# Nanobody replacements against a DUF4242 protein

The target is a DUF4242 domain-containing protein from Rhodobacterales.

Target sequence: MKYAVYTKWVWPNGVPSAEEMQARHRAVKSKTKAENILWWQIDENTHQSLIVYPSEDAAIEEMAQRDAMRKETIDETGHKMVEETKGPFLSIMADV

Starting nanobody: EVQLVESGGGLVQAGGSLRLSCVASGIKIRYHAHAWYRQPPGNERDWVATIYFDFTSYADSVKGRFTVSRDNAKNTLYLQMNSLEPEDTATYYCWDAMYDIWGQGTLVTVSS

In silico complex, binder last:
Amino acid sequence: MKYAVYTKWVWPNGVPSAEEMQARHRAVKSKTKAENILWWQIDENTHQSLIVYPSEDAAIEEMAQRDAMRKETIDETGHKMVEETKGPFLSIMADV
Amino acid sequence: EVQLVESGGGLVQAGGSLRLSCVASGIKIRYHAHAWYRQPPGNERDWVATIYFDFTSYADSVKGRFTVSRDNAKNTLYLQMNSLEPEDTATYYCWDAMYDIWGQGTLVTVSS
């Protein structure tokens, strides 16, 4: 069963540009266990993320690495995770 | 002041190799996504390779021949170009995605 990881982030100095976010995606795309990673902006200082994993096990395996990368980036930017929720998907439209 | 300075371009015969360098100042490159782009004469700037932490990805046209890498201690980004073809002739640019800044470019000419 596919597995969702949702996070919400606040950036004191502003959400990174779309170009930066796309460059990050481009770099990780071939190595990630995720089927898709969606980042969208709410306002100048807030973005949200949804990661679609093929299973909970895939999510567990990859999230430790992602958390370590997040921690390193936090030292430069001061950004902060303010929400995290996880769980199995009930439905994805593209799969039906 | 944040600056990127490319070097290592030049004239090389087909089948040859070059290593490009991009030295950053005023920033720590460890945390940023970086990329190499190239602009063939008379054409648009094309994506070549991206690096973020230890993740790399490449345009299909250079995959297997080019390698992007980073030396955080020297604050330097590299592009190793092997098995060069005349189609690789271009001005090569490094780019810092966080600050949206570009280097001045370094010209690579591959002769047949």
């Amino acid at each position: 069963m596919k597995y969702a990881v949702y996070t919400k982030w606040v950036w004191p100095n502003g959400v990174p540009s779309a170009e930066e976010m796309q460059a990050r995606h481009r770099a990780v795309k071939s190595k990630t266990k995720a089927e898709n990673i969606l980042w969208w902006q709410i306002d100048e200082n807030t973005h949200q993320s949804l990661i679609v994993y093929p299973s909970e096990d895939a999510a567990i395996e990859e999230m430790a690495q992602r958390d370590a990368m997040r921690k390193e980036t936090i030292d430069e930017t001061g950004h902060k995770m303010v929400e995290e929720t996880k769980g199995p998907f009930l439905s994805i439209m593209a799969d039906v | 002041e944040v600056q990127l300075v490319e070097s290592g371009g030049g004239l090389v015969q087909a089948g040859g190799s070059l290593r490009l360098s991009c030295v950053a100042s005023g920033i720590k490159i460890r945390y940023h996504a970086h990329a190499w782009y190239r602009q063939p004469p008379g054409n648009e700037r094309d994506w070549v390779a991206t690096i973020y932490f230890d993740f790399t990805s490449y345009a299909d046209s250079v995959k297997g021949r080019f390698t992007v890498s980073r030396d955080n201690a020297k604050n330097t980004l590299y592009l190793q170009m092997n098995s060069l073809e005349p189609e690789d002739t271009a001005t090569y640019y490094c780019w810092d995605a966080m600050y949206d800044i570009w280097g001045q470019g370094t010209l690579v000419t591959v002769s047949s």

The site spans helical target residues within E19–K31 and Q65–E76, plus loop residues P16 and S17. Numbering is sequential along each chain, not an antibody scheme. All structures and binding changes here are computed, not measured. Each mutant is compared with the parent sequence, the best design so far.

## F55Y

Binder F55, in CDR2, has no assignable contacts because the starting nanobody cannot be placed reliably. Is the F55Y mutant expected to bind worse?

Prediction: No, better, and F55Y is kept. Y55 rests against target A27, V28, K31 and M69. A ring with a polar tip plausibly suits this greasy patch edged by lysine.

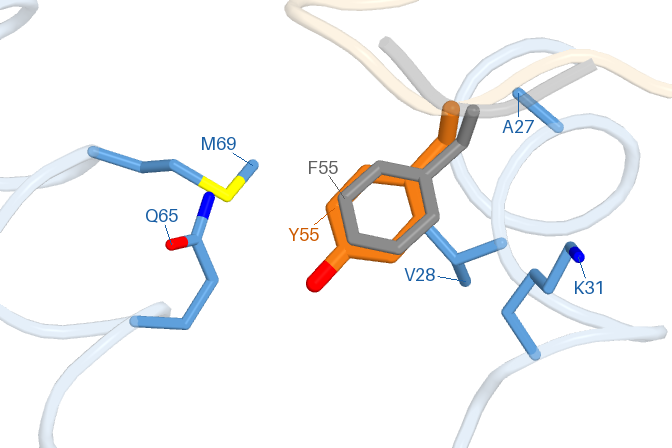
F55Y near target A27, V28, K31 and M69, with the old side chain gray, the new orange and target residues blue. Only one of the repeated predictions is pictured each time, with dashes for its possible hydrogen bonds; the text goes by what most predictions agree on, which may be fewer bonds.

## S57A

Binder S57, in CDR2, hydrogen-bonds to the backbone of target R26. Is modelled binding lost with S57A?

Prediction: Yes, it declines sharply, and the parent sequence stands. The mutant has no dependable placement, suggesting that this parent relies on the serine hydroxyl.

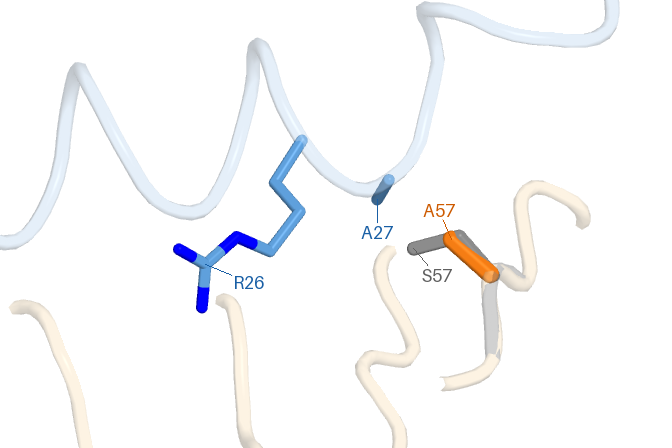
S57A overlaid on the parent's pose, near target R26 and A27.

## A97H

Binder A97, in CDR3, touches target E20 and hydrogen-bonds through its backbone to target S17. How does A97H compare with the parent sequence in predicted affinity?

Prediction: It falls far short and is discarded. No convincing complex emerges, perhaps because histidine is too large here.

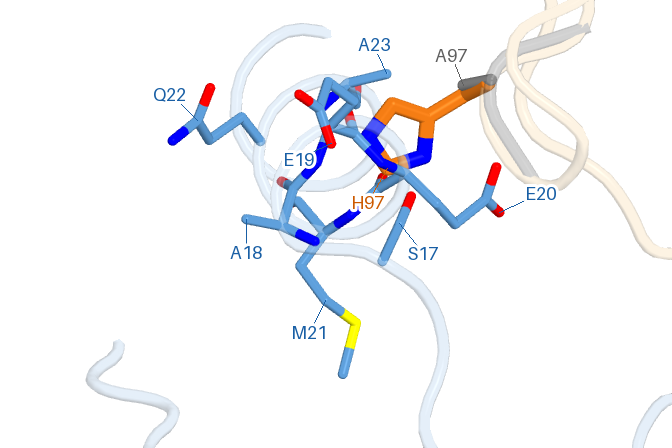
A97H overlaid on the parent's pose, near target S17–A23.

## Y52W

Binder Y52, in CDR2, hydrogen-bonds to target R24 and contacts both it and target M69. Is it correct that Y52W outperforms the parent sequence in modelled binding?

Prediction: Correct, and Y52W is carried forward. W52 gives up the hydrogen bond and lies against target R24 and V28. Its broader ring probably covers more nonpolar surface.

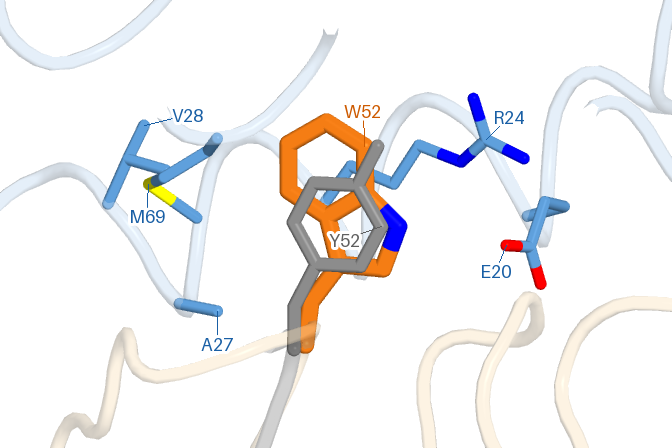
Y52W near target R24, V28 and M69.

## W52D and S57Q

In CDR2, binder W52 contacts target R24 and V28, while binder S57 bonds to the target R26 backbone and touches A27. True or false: the double mutant is predicted to bind less tightly.

Prediction: True, far less, and neither replacement is kept. Its position is uncertain. Losing the ring or lengthening residue 57 could each be responsible.

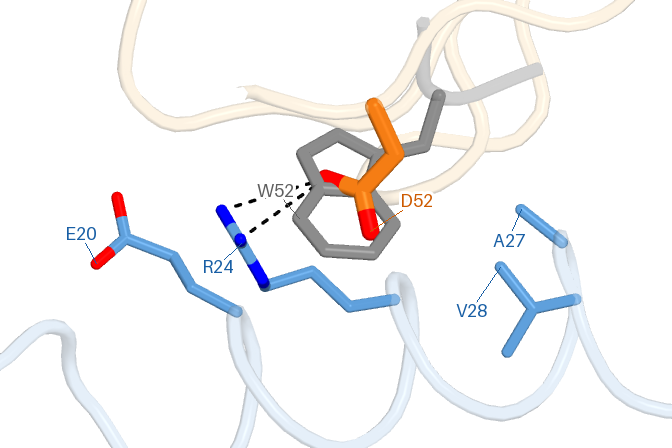
W52D near target R24 and V28.

## W52D

This mutant changes only binder W52, the ring against target R24 and V28. Should you worry that W52D might wreck modelled binding?

Prediction: Yes, it worsens greatly, so W52 stays. Aspartate alone is enough to unsettle the complex. Even beside an arginine, a small charged group apparently cannot replace an aromatic surface.

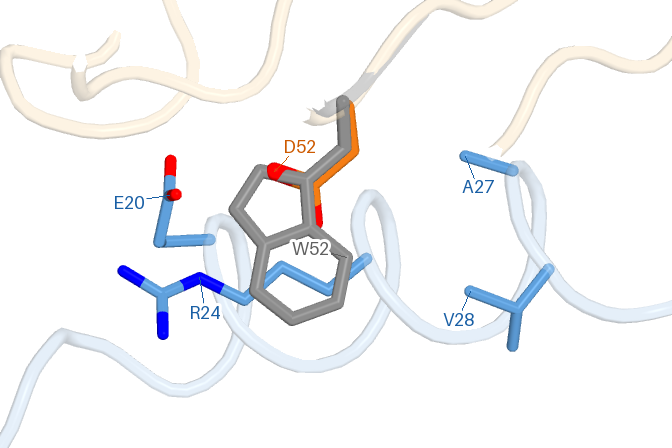
W52D overlaid on the parent's pose, near target R24 and V28.

## R30S and A33S

In CDR1, binder R30 has no consistent partner. Binder A33 touches target A23 and R24, and its backbone bonds to target E20. Is this mutant expected to bind worse?

Prediction: Yes, much worse, and it is dropped. No reliable arrangement is found. Serine may disturb A33's close fit, but the two replacements cannot be separated.

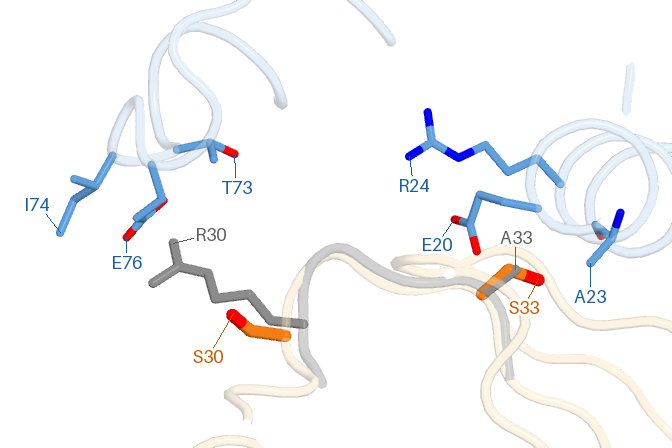
R30S and A33S overlaid on the parent's pose, near target E20, A23, R24 and E76.

## W52Y and S57Y

Binder W52 covers target R24 and V28, and binder S57 meets target R26 and A27. Is modelled binding lost when both become tyrosine?

Prediction: Yes, it drops steeply, leaving the parent sequence unchanged. The mutant cannot be positioned with confidence. It differs from the earlier F55Y parent only at 57, so crowding by Y57 is the likely cause.

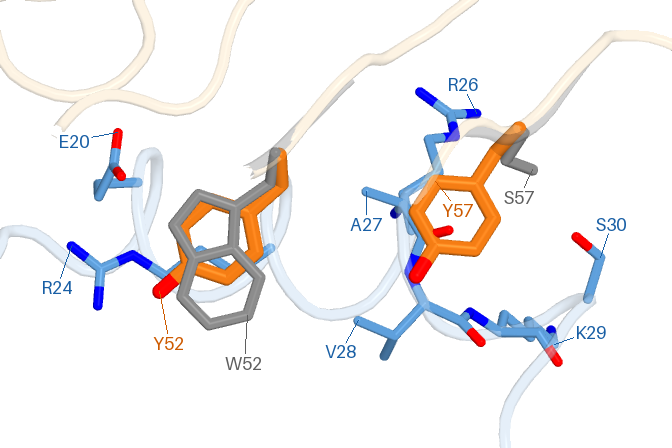
W52Y and S57Y overlaid on the parent's pose, near target R24, R26, A27 and V28.

## M98Q

Binder M98, in CDR3, contacts target P16 and E20, with a backbone hydrogen bond to E20. How does M98Q compare in predicted affinity?

Prediction: It outperforms the parent sequence and replaces it. Q98 keeps those contacts and adds hydrogen bonds with target S17, including its backbone, so an amide seems to suit this loop. Meanwhile, binder Y37 loses its bond to target R26, and binder D100 approaches the like-charged target E19.

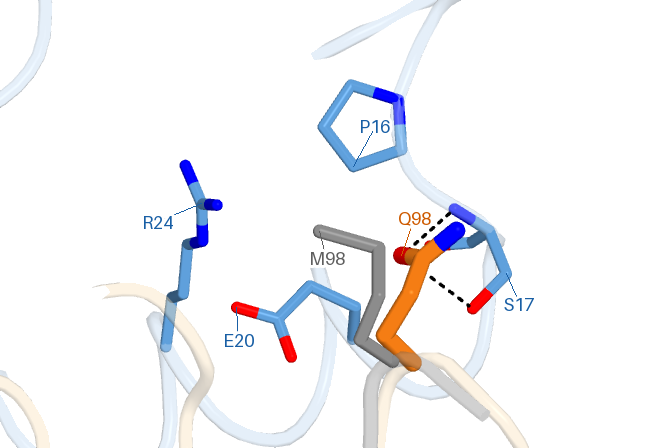
M98Q near target P16, S17 and E20.

## D54R and S57A

In CDR2, binder D54 lacks a steady partner, while binder S57 bonds to the target R26 backbone and touches A27. Is it correct that this pair improves modelled binding?

Prediction: Correct, and both are carried forward. R54 forms a salt bridge with target E72, A57 keeps only the target A27 contact, and binder Q98 settles against target S17. The bridge may offset the lost hydrogen bond, but D54R is never tested alone, and the parent has changed since the single S57A mutant.

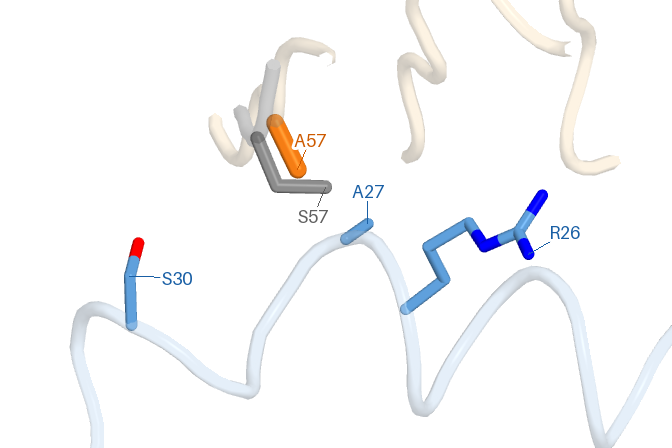
S57A near target R26, A27 and S30.

## A33Y

Binder A33 touches target A23 and bonds through its backbone to target E20. True or false: A33Y is predicted to bind less tightly.

Prediction: True, by a wide margin, so A33 stays. No credible complex forms, probably because a ring cannot fit so near the helix.

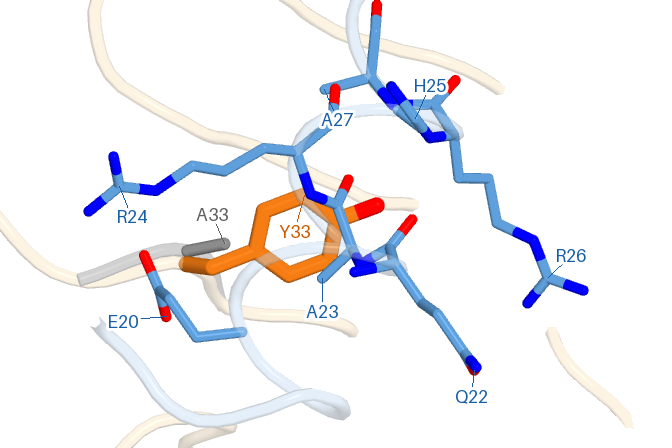
A33Y overlaid on the parent's pose, near target E20, A23 and R24.

## D100K

Binder D100, in CDR3, sits near target E19, another negative charge. Is there reason to fear for modelled binding with D100K?

Prediction: Yes, it worsens, and D100 stays. K100 touches target E19 without a salt bridge, and binder A97 gains contacts with target S17 and E19. However, binder W95 leaves target A23, and binder Q98 loses backbone bonds to target S17 and E20. Those losses may outweigh the relief from repulsion.

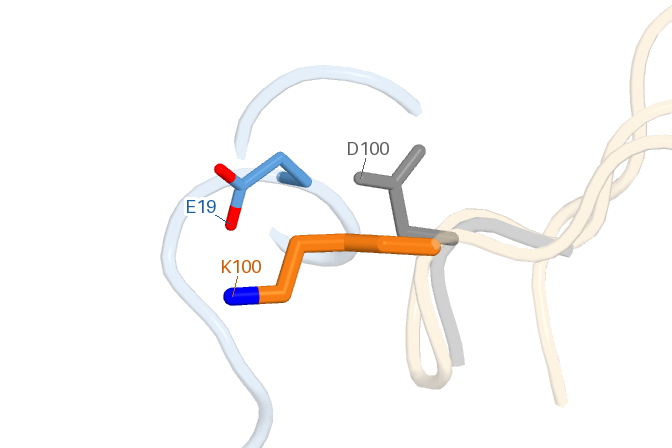
D100K near target E19.

## A33T and F53Y

Binder A33 meets target E20 and A23, and binder F53, in CDR2, lies against target M69, E72 and T73. Is this mutant expected to bind worse?

Prediction: Yes, far worse, and it is set aside. Its placement is unreliable. Every mutant enlarging A33 fares poorly, which casts suspicion on threonine without clearing F53Y.

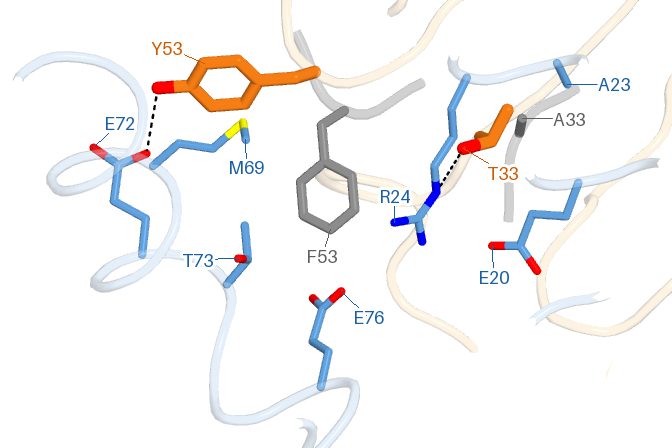
A33T and F53Y near target E20, A23, M69, E72 and T73.

## Y31L

Binder Y31, in CDR1, touches and hydrogen-bonds to target E76. Is modelled binding lost with Y31L?

Prediction: No, it is roughly preserved, and the parent sequence stands. L31 still touches target E76, and binder A97 gains a backbone bond to target S17. The tyrosine's hydrogen bond appears dispensable.

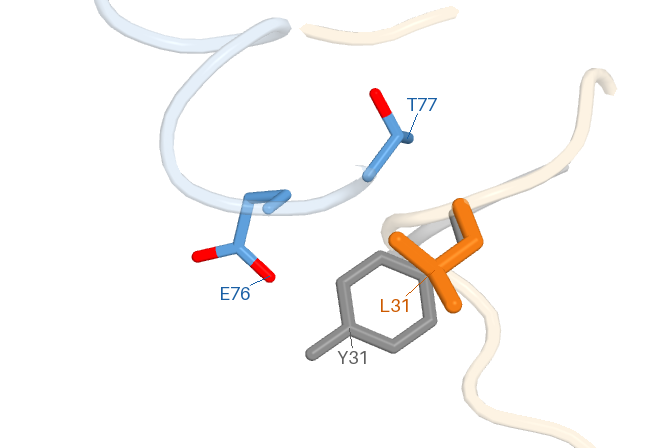
Y31L near target E76 and T77.

## F53R

Binder F53 rests against target M69, E72 and T73. How does F53R compare in predicted affinity?

Prediction: It matches the parent sequence closely and is not adopted. R53 only grazes target T73 and T77. The contacts do not explain why losing the ring costs so little.

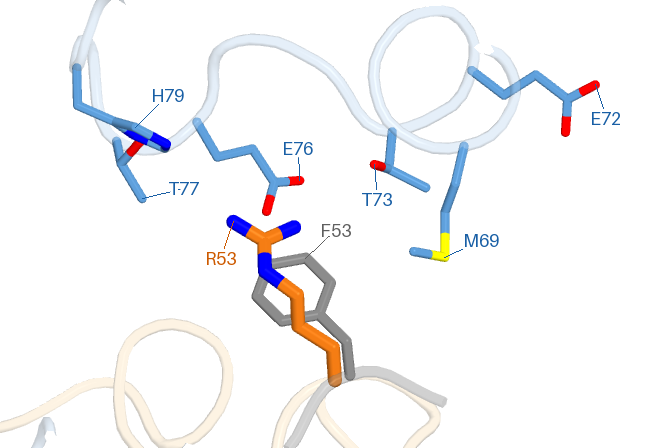
F53R near target M69, E72, T73 and T77.

## F53R and D100K

Binder F53 contacts target M69, E72 and T73, while binder D100 neighbors target E19. Is it correct that this combination improves modelled binding?

Prediction: Incorrect; it underperforms and is discarded. R53 brushes target T73 and K100 touches target E19. Despite gains elsewhere, binder W95 again leaves target A23, and Q98 loses its backbone bond to target S17. The single mutants point to D100K as the cause.

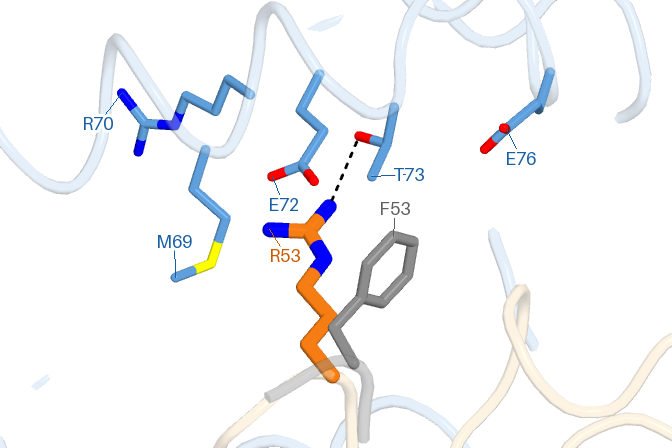
F53R near target M69, E72 and T73.

## T56S

Binder T56, in CDR2, lightly touches target A27 and K31. True or false: T56S is predicted to bind less tightly.

Prediction: False; binding is roughly equal, and T56 stays. S56 skims target A27, S30 and K31, so the missing methyl probably contributes little.

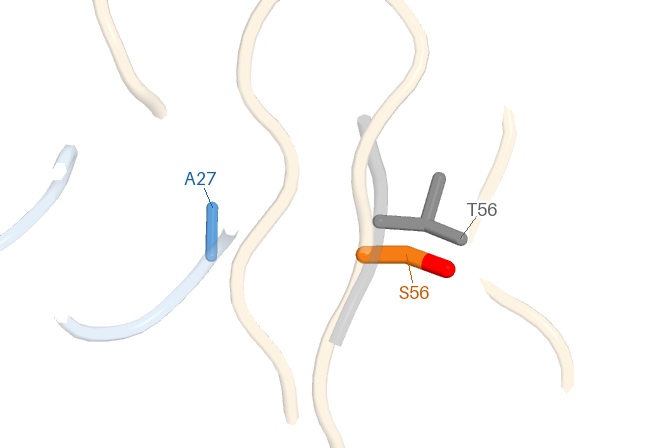
T56S near target A27.

## A97Y

Binder A97 sits against target E20. Should you worry about modelled binding with A97Y?

Prediction: Yes, it deteriorates severely, so A97 stays. The mutant finds no trustworthy position. As with histidine, bulk is the likely problem.

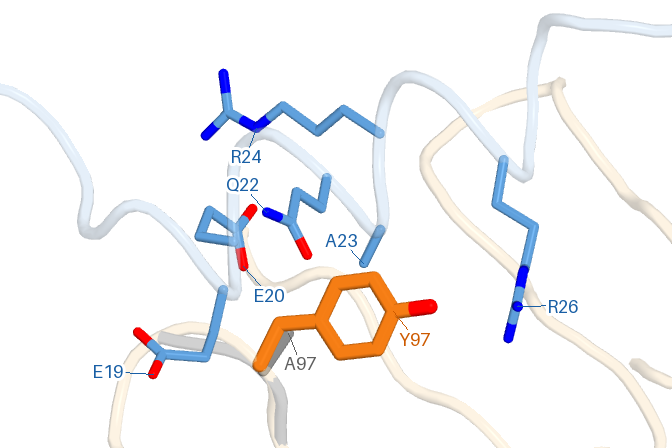
A97Y overlaid on the parent's pose, near target E19, E20 and A23.

## What this target wants

The best design carries Y52W, D54R, F55Y, S57A and M98Q. It is predicted to bind far better than the start, with moderate confidence in its interface.

Final nanobody: EVQLVESGGGLVQAGGSLRLSCVASGIKIRYHAHAWYRQPPGNERDWVATIWFRYTAYADSVKGRFTVSRDNAKNTLYLQMNSLEPEDTATYYCWDAQYDIWGQGTLVTVSS

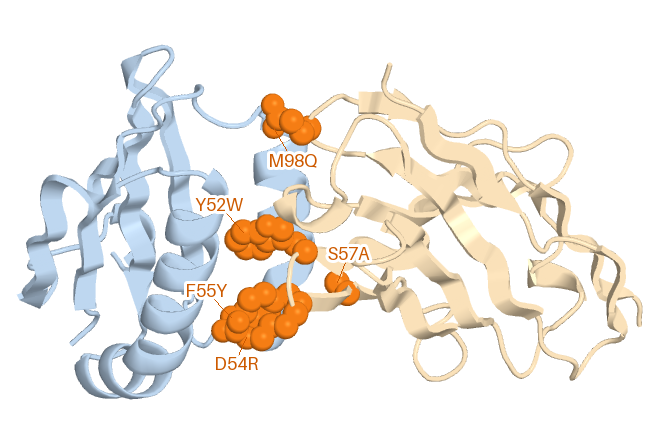
The final complex, with the target pale blue, the binder pale orange and changed side chains as orange spheres.

The predictions favor large aromatics at binder 52 and 55, covering target R24, A27, V28, K31 and M69. They also favor glutamine at binder 98, hydrogen-bonding with target S17, and alanines at binder 33 and 97 beside target E20. Arginine at binder 54, pairing with target E72, is favored together with alanine at 57. Binder R30 bridges to target E76 and W95 contacts target E19 and A23, though neither is tested alone.

Binder positions 31, 53 and 56 tolerate leucine, arginine and serine, respectively. The predictions argue against bulk at 33, 57 and 97, aspartate at 52, and lysine at 100, however attractive its charge looks beside target E19.